# A minibinder against a Paenibacillus DUF5348 protein

The starting design is an 87-residue minibinder that lays its strands across a largely strand-built face of the target, a DUF5348 domain-containing protein from Paenibacillus.

Target sequence: MRRQWLPMTYDRNGAWWVVEIEGRKVGFHCGEYLLMHIREGLEVACRIEMDRDWYVVMSENAQFYLKNKQTYWVEI

Starting design: QLIFATAPLNPDDPTDQLLVIFDPKNGTATAIAGGGVVVFENLDELEATVEEFANADEDDEDEERYSVSEIIRRAREAVREYRRRHQ

Co-folded model of the target and the binder:
Amino acid sequence: MRRQWLPMTYDRNGAWWVVEIEGRKVGFHCGEYLLMHIREGLEVACRIEMDRDWYVVMSENAQFYLKNKQTYWVEI
Amino acid sequence: QLIFATAPLNPDDPTDQLLVIFDPKNGTATAIAGGGVVVFENLDELEATVEEFANADEDDEDEERYSVSEIIRRAREAVREYRRRHQ
């Protein structure tokens, strides 16, 4: 069985993180949820937020800041 | 129930951080830094690796050392709590 992970990349024109859905770039808004692929066998439910920098909230006290040059693999 | 902890690695760049994800069910610790992902079979292996870096780093900047040590402390407390609940 094959899990379909989408590449999430930083779009400098819109200053937000995007995935491609049906040939179209779709940007994330603050408060949206995603499932982030960390490694095989480890997926983390996150809420994406923006406050000076983009980050995902993984738990009450764990905020992971996204690096703009990095590609993250997600499911929405 | 995963346990998450973060610590800064660079005071000039808040996106330069260490994220540790500990899974009490299988005992694995996953560390994420600088776009890299490293998996440790257990928390002891992670702690030993962190201690090796700390011993090799002659720079005694307490904030960075304390942050990594704090991650290890939090993870060990979470393991103790998990074991207590499942005895």

The binder's F4, L19, I21 and I32 cover a nonpolar patch that includes the target's I38, L42, V44, M58, A62 and F64. At the edges, binder Q17 hydrogen-bonds to the backbone of target Q63, and binder T28 and T30 to target R39.

Every structure and binding effect described here is predicted by computer, not measured. Each design is compared with the reference, the best so far, and replacements are always in the binder.

## The strands facing target M58 and F64

What does D16N + L19I do, when D16 only grazes target K67 and L19 rests on target M58 and F64?

Result: A predicted loss. I19 trades M58 for the target's A62 and Q63, and binder Q17 loses its contacts. Branching nearer the backbone may disturb the strand's fit, although D16N could contribute.

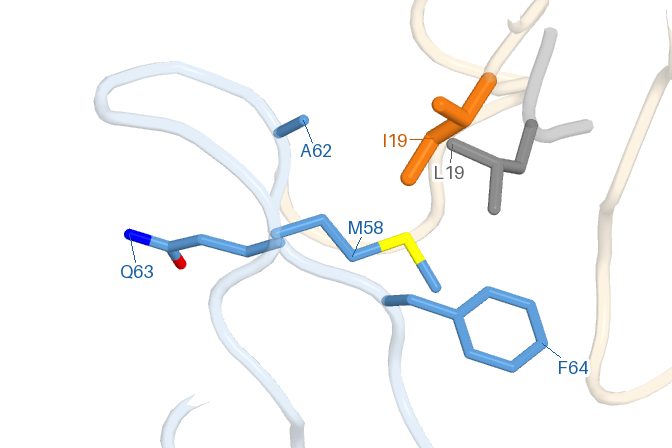
L19I beside target M58, A62, Q63 and F64, with the old side chain gray, the new one orange and target residues blue. In every panel, a dashed line is a polar contact in that particular model; the text counts only contacts that most of the models share.

How does F4V + V39A fare, given that F4 covers target V44, M58, S59 and A62, and binder V39 touches target R39?

Result: The prediction is essentially unchanged. V4 retains M58 and A62, and A39 still reaches R39, suggesting that neither position needs its original bulk.

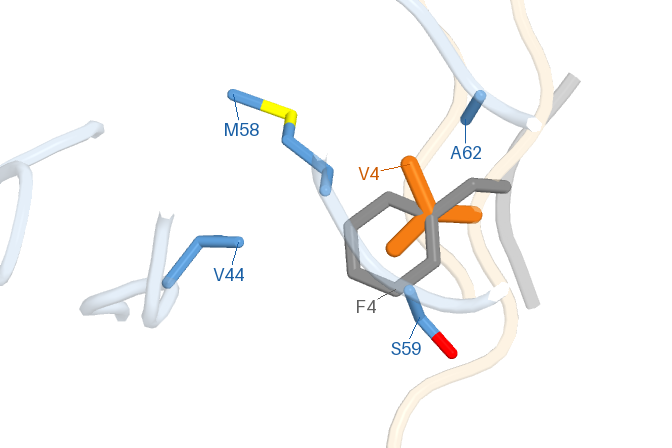
F4V with target V44, M58, S59 and A62.

Q17 bonds to the target's Q63 backbone and lies against its F64 and Y65, while I32 meets target I38 and F64. What follows from Q17E + I32L?

Result: The design underperforms in silico. E17 bonds to the Y65 backbone but gives up packing on both rings, and L32 loses I38. A charge may sit poorly beside those rings, though either replacement could be responsible.

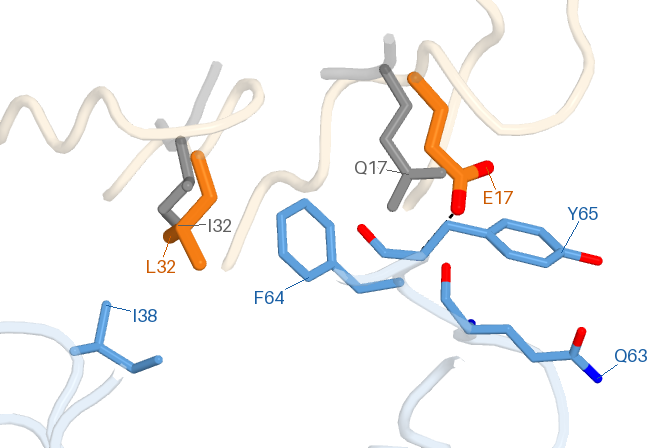
Q17E + I32L with target I38, Q63, F64 and Y65.

What about F4W + I21L, which alters the ring over target M58 and the isoleucine on target I38 and L42?

Result: A large predicted loss, with no reliable placement of the binder. Tryptophan may be too big for this spot, but I21L is not cleared.

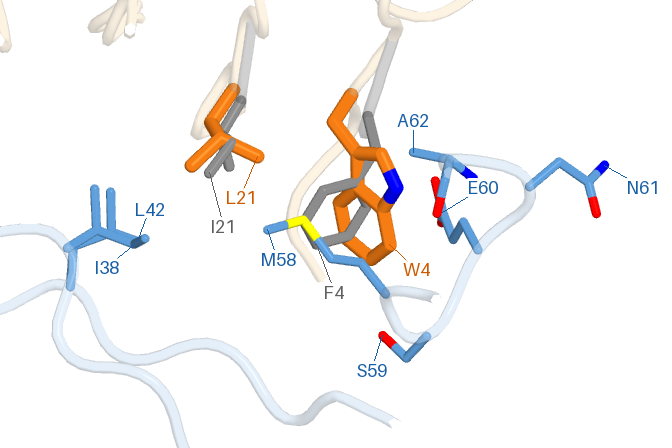
F4W + I21L near target I38, L42, M58 and A62.

And F4P + I71L, pairing that same ring over target M58 with a helix residue that makes no lasting target contact?

Result: The design outperforms in silico and becomes the reference. P4 holds M58, S59 and A62, while binder T6 gains packing on target Q63 and F64 and takes over Q17's bond to the Q63 backbone. Compact proline may let the strand settle closer; L71 stays off the target but could matter through the fold.

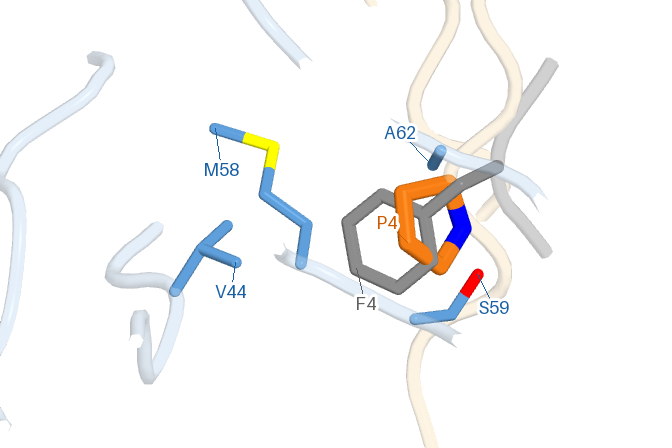
F4P with target V44, M58, S59 and A62.

A5 skims target N61 and A62, and L19 sits on target M58 and F64. How does A5V + L19F compare?

Result: This is a predicted loss. F19 adds A62, but V5 makes no lasting contact and binder T6 loses its hold on A62 and Q63. The larger ring may crowd the neighbouring strand.

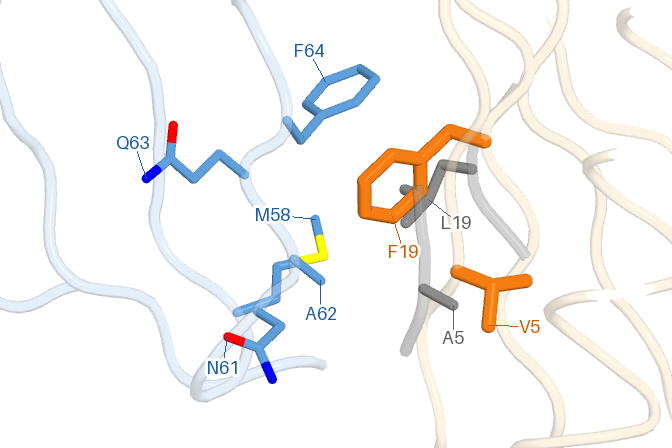
L19F + A5V with target M58, N61, A62, Q63 and F64.

## The strands facing target I38, R39 and L42

What happens with Q17A + T28Y + T30W + I32V? In the reference, Q17 meets target F64 and Y65, T28 brushes target R39, T30 bonds to R39 and touches target L42, and I32 meets target I38 and F64.

Result: The design underperforms badly in silico and finds no dependable binding mode. Removing the polar groups of Q17 and T30 is a plausible cause, though no replacement is isolated.

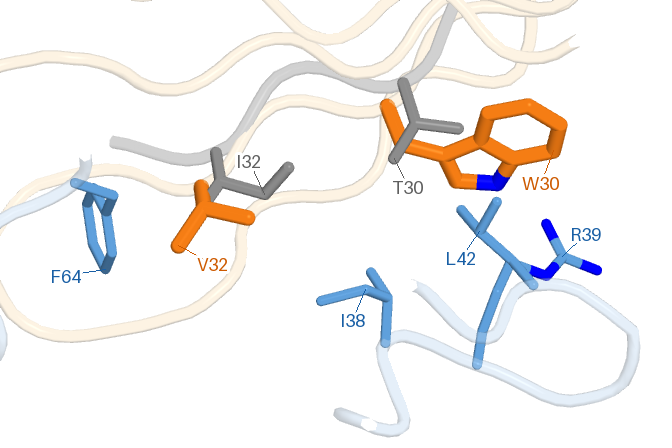
T30W + I32V with target I38, R39, L42 and F64.

Next, P14I + L19M + T30V + I32F: what comes of changing P14, on target Y65, together with L19 and I32 on target F64 and T30 on target R39?

Result: The predicted loss is large, and the binder's position is uncertain. Valine mimics threonine's shape without its hydroxyl, and F32 adds bulk; either might upset the fit.

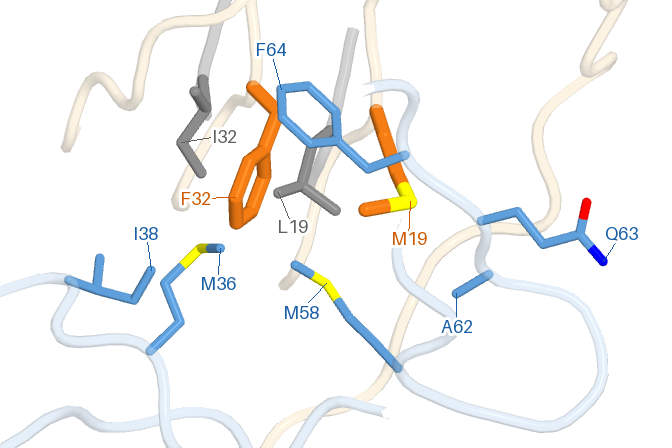
L19M + I32F with target I38, M58, A62 and F64.

T30 hydrogen-bonds to target R39, and V37 lightly touches target I38 and R39. Where does T30I + V37L lead?

Result: To a large predicted loss. I30 lies against R39 and L42 but cannot make the hydrogen bond, and binder T15 loses its bond to target K67. Nonpolar contact seems a poor substitute for the hydroxyl, although V37L may share the blame.

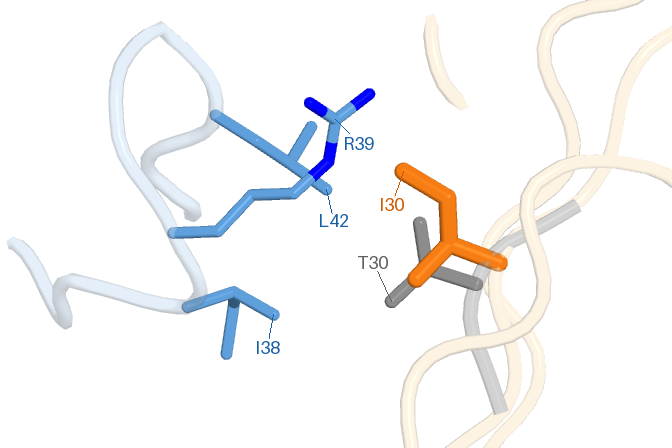
T30I with target I38, R39 and L42.

How about A5Y + L19Y + I21M + T28K? A5 and T28 have only glancing contacts, L19 covers target M58 and F64, and I21 spans target I38, L42 and V44.

Result: It underperforms heavily in silico, yielding no trustworthy complex. The tyrosines may overcrowd the interface, and K28 could repel target R39.

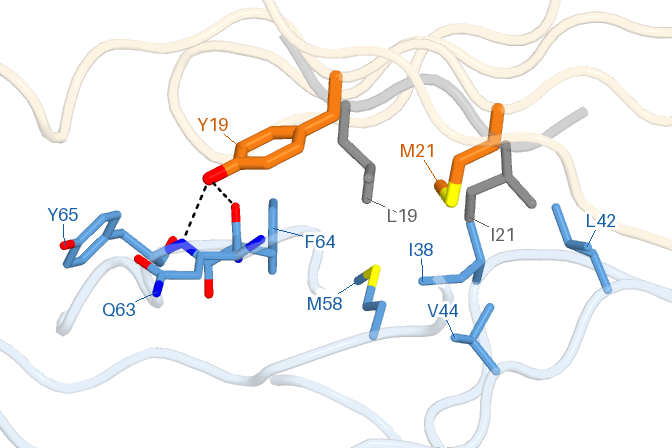
L19Y + I21M with target I38, L42, V44, M58 and F64.

## Strand 1 and the rim

T6 lies along target A62, Q63 and F64, bonding to the Q63 backbone; T28, G35 and R74 graze target R39, Q70 and N61 respectively. What does T6S + T28E + G35N + R74Y bring?

Result: No clear predicted change, so the reference stays. E28 forms a salt bridge with R39, and S6 and Y74 hydrogen-bond to N61. Losing T6's packing and the bond from binder T15 to target K67 may offset these additions.

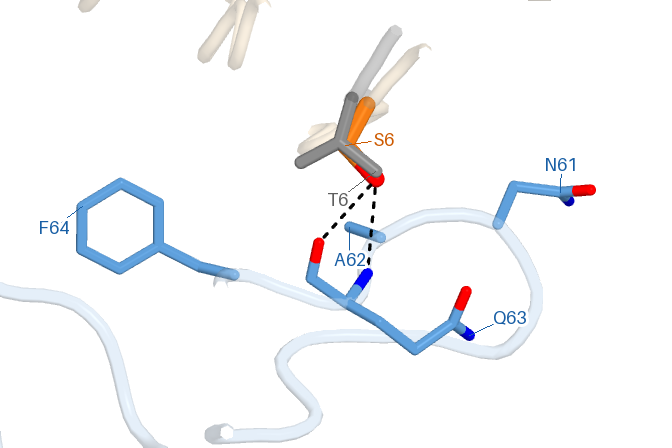
T6S with target N61, A62, Q63 and F64.

What of P4H + V37M, where P4 rests on target M58, S59 and A62, and V37 skims target I38 and R39?

Result: A large loss is predicted, even though M37 now lies against I38 and R39. H4 reaches target V44 and keeps M58 but abandons S59 and A62. Its polar ring probably suits this nonpolar spot poorly.

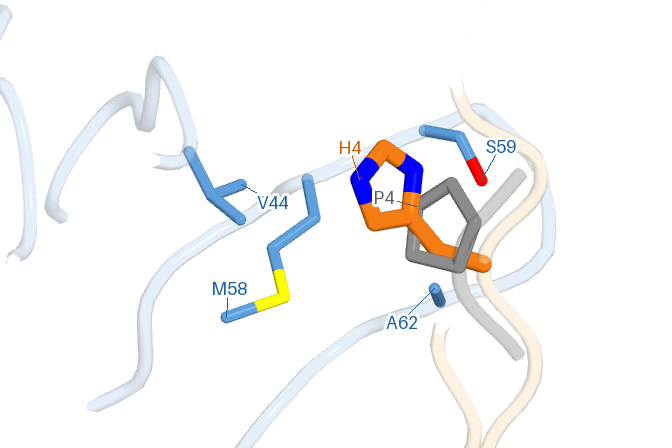
P4H with target V44, M58, S59 and A62.

L2 touches target L42, T30 bonds to target R39, I32 meets target I38 and F64, and R74 brushes target N61. How does L2S + T30N + I32M + R74K do?

Result: It underperforms by a wide margin in silico. N30 keeps the R39 bond, so that bond alone is not enough. S2 largely lets go of L42 and M32 loses I38, so thinner nonpolar packing may be the cost.

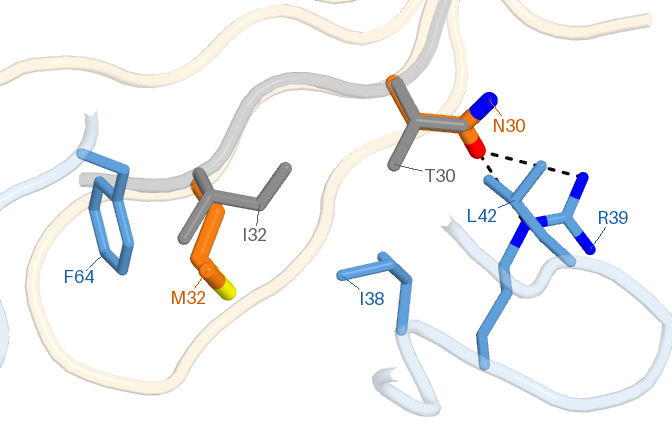
T30N + I32M with target I38, R39, L42 and F64.

What is the effect of A5L + P8K + I32V + D60L? A5 grazes target N61 and A62, I32 rests on target I38 and F64, and P8 and D60 have no lasting target contact.

Result: A predicted gain, and all four replacements enter the new reference. L5 and V32 touch the target only lightly, K8 and L60 stay clear, and binder T6 loses Q63 and F64. The contacts do not explain the gain.

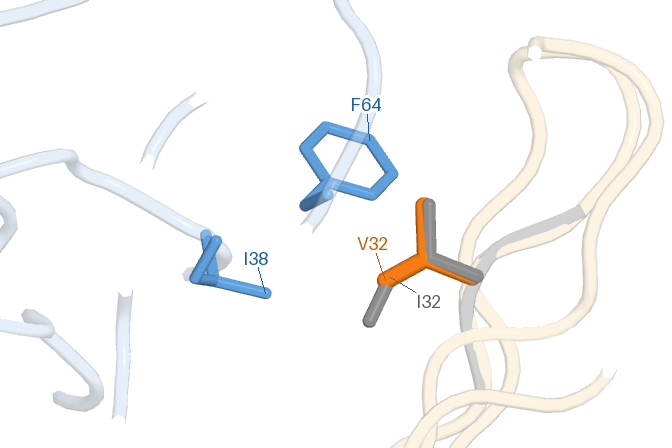
I32V with target I38 and F64.

P4 still sits on target M58, S59 and A62, and G34 makes no stable contact. What does P4I + G34A do?

Result: The design is about level with the reference in silico and is not adopted. I4 exchanges S59 for target V44, while A34 stays clear. Position 4 apparently accepts several modest aliphatic side chains.

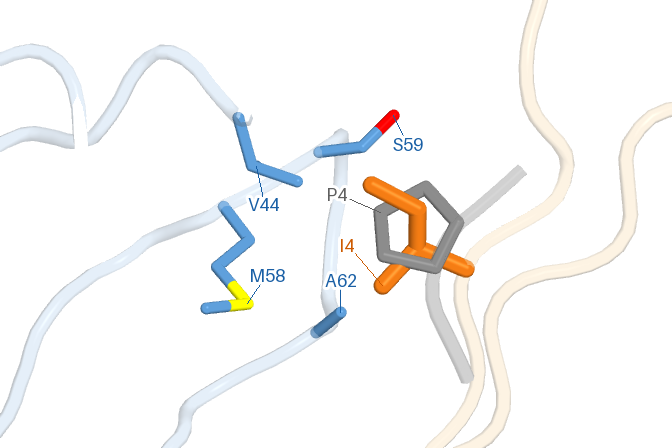
P4I with target V44, M58, S59 and A62.

## The edge at target Y65 and K67

Q17 lies against target F64 and Y65 and bonds to the Y65 backbone, T30 holds target R39, and G35 and R74 skim target Q70 and N61. What follows from Q17K + T30A + G35M + R74K?

Result: The predicted loss is large, with no credible docked arrangement. Changing both hydrogen-bonding residues, Q17 and T30, may leave the binder poorly anchored.

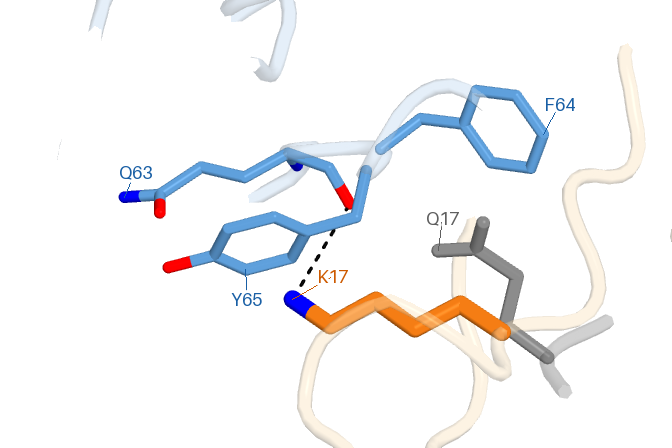
Q17K with target Q63, F64 and Y65.

How does P4D + T15A + L19I + G34M fare? P4 and L19 share target M58, T15 touches target Y65 and K67, and G34 has no lasting contact.

Result: It underperforms severely in silico, and no convincing complex emerges. Burying aspartate against M58 is likely costly, though L19I also appears in an earlier loss.

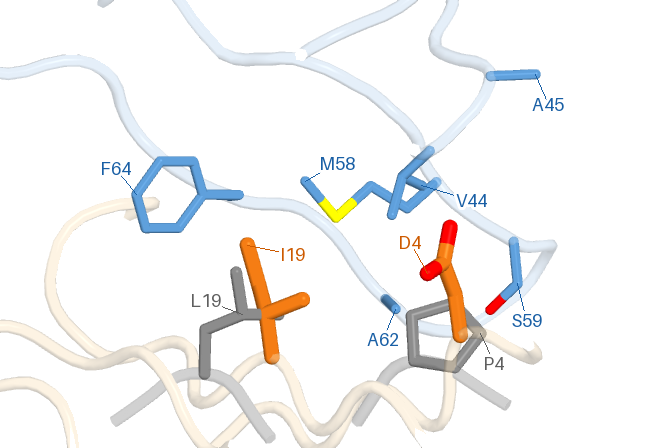
P4D + L19I laid onto the reference's pose, with target V44, M58, S59, A62 and F64.

## What this target wants

The best design carries F4P + A5L + P8K + I32V + D60L + I71L. It has a confidently modelled interface and shows a large predicted gain over the start.

Final design: QLIPLTAKLNPDDPTDQLLVIFDPKNGTATAVAGGGVVVFENLDELEATVEEFANADEDLEDEERYSVSELIRRAREAVREYRRRHQ

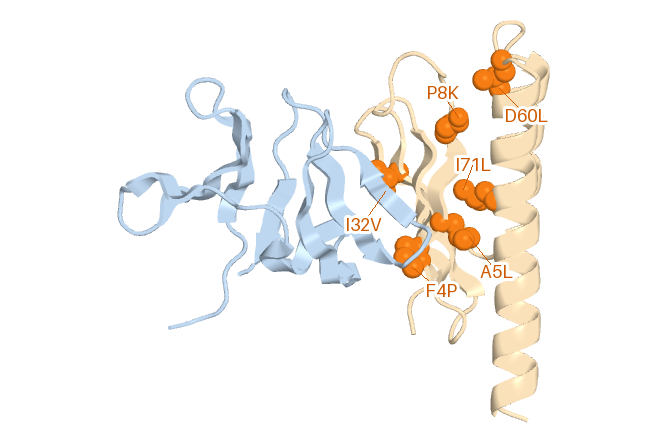
The final complex, with the target pale blue, the binder pale orange and side chains that differ from the start as orange spheres.

The predictions favor nonpolar side chains of moderate size at the centre. Binder position 4, over target M58 and A62, carries proline in the best design; isoleucine, valine and phenylalanine are tolerated, whereas tryptophan, histidine and aspartate appear only in large losses. They also favor keeping L19 on target M58 and F64, I21 on target I38, L42 and V44, and L2 on L42. At binder position 32, valine or isoleucine seems preferable to leucine, methionine or phenylalanine.

At the edges, they favor neutral polar residues that both pack and hydrogen-bond: binder Q17 at target F64 and Y65, and binder T30 at target R39 and L42. Every design replacing either underperforms in silico. Since replacements always come in groups, these preferences are inferences, but they advise against adding bulk or charge at the centre and against counting on extra rim contacts for a gain.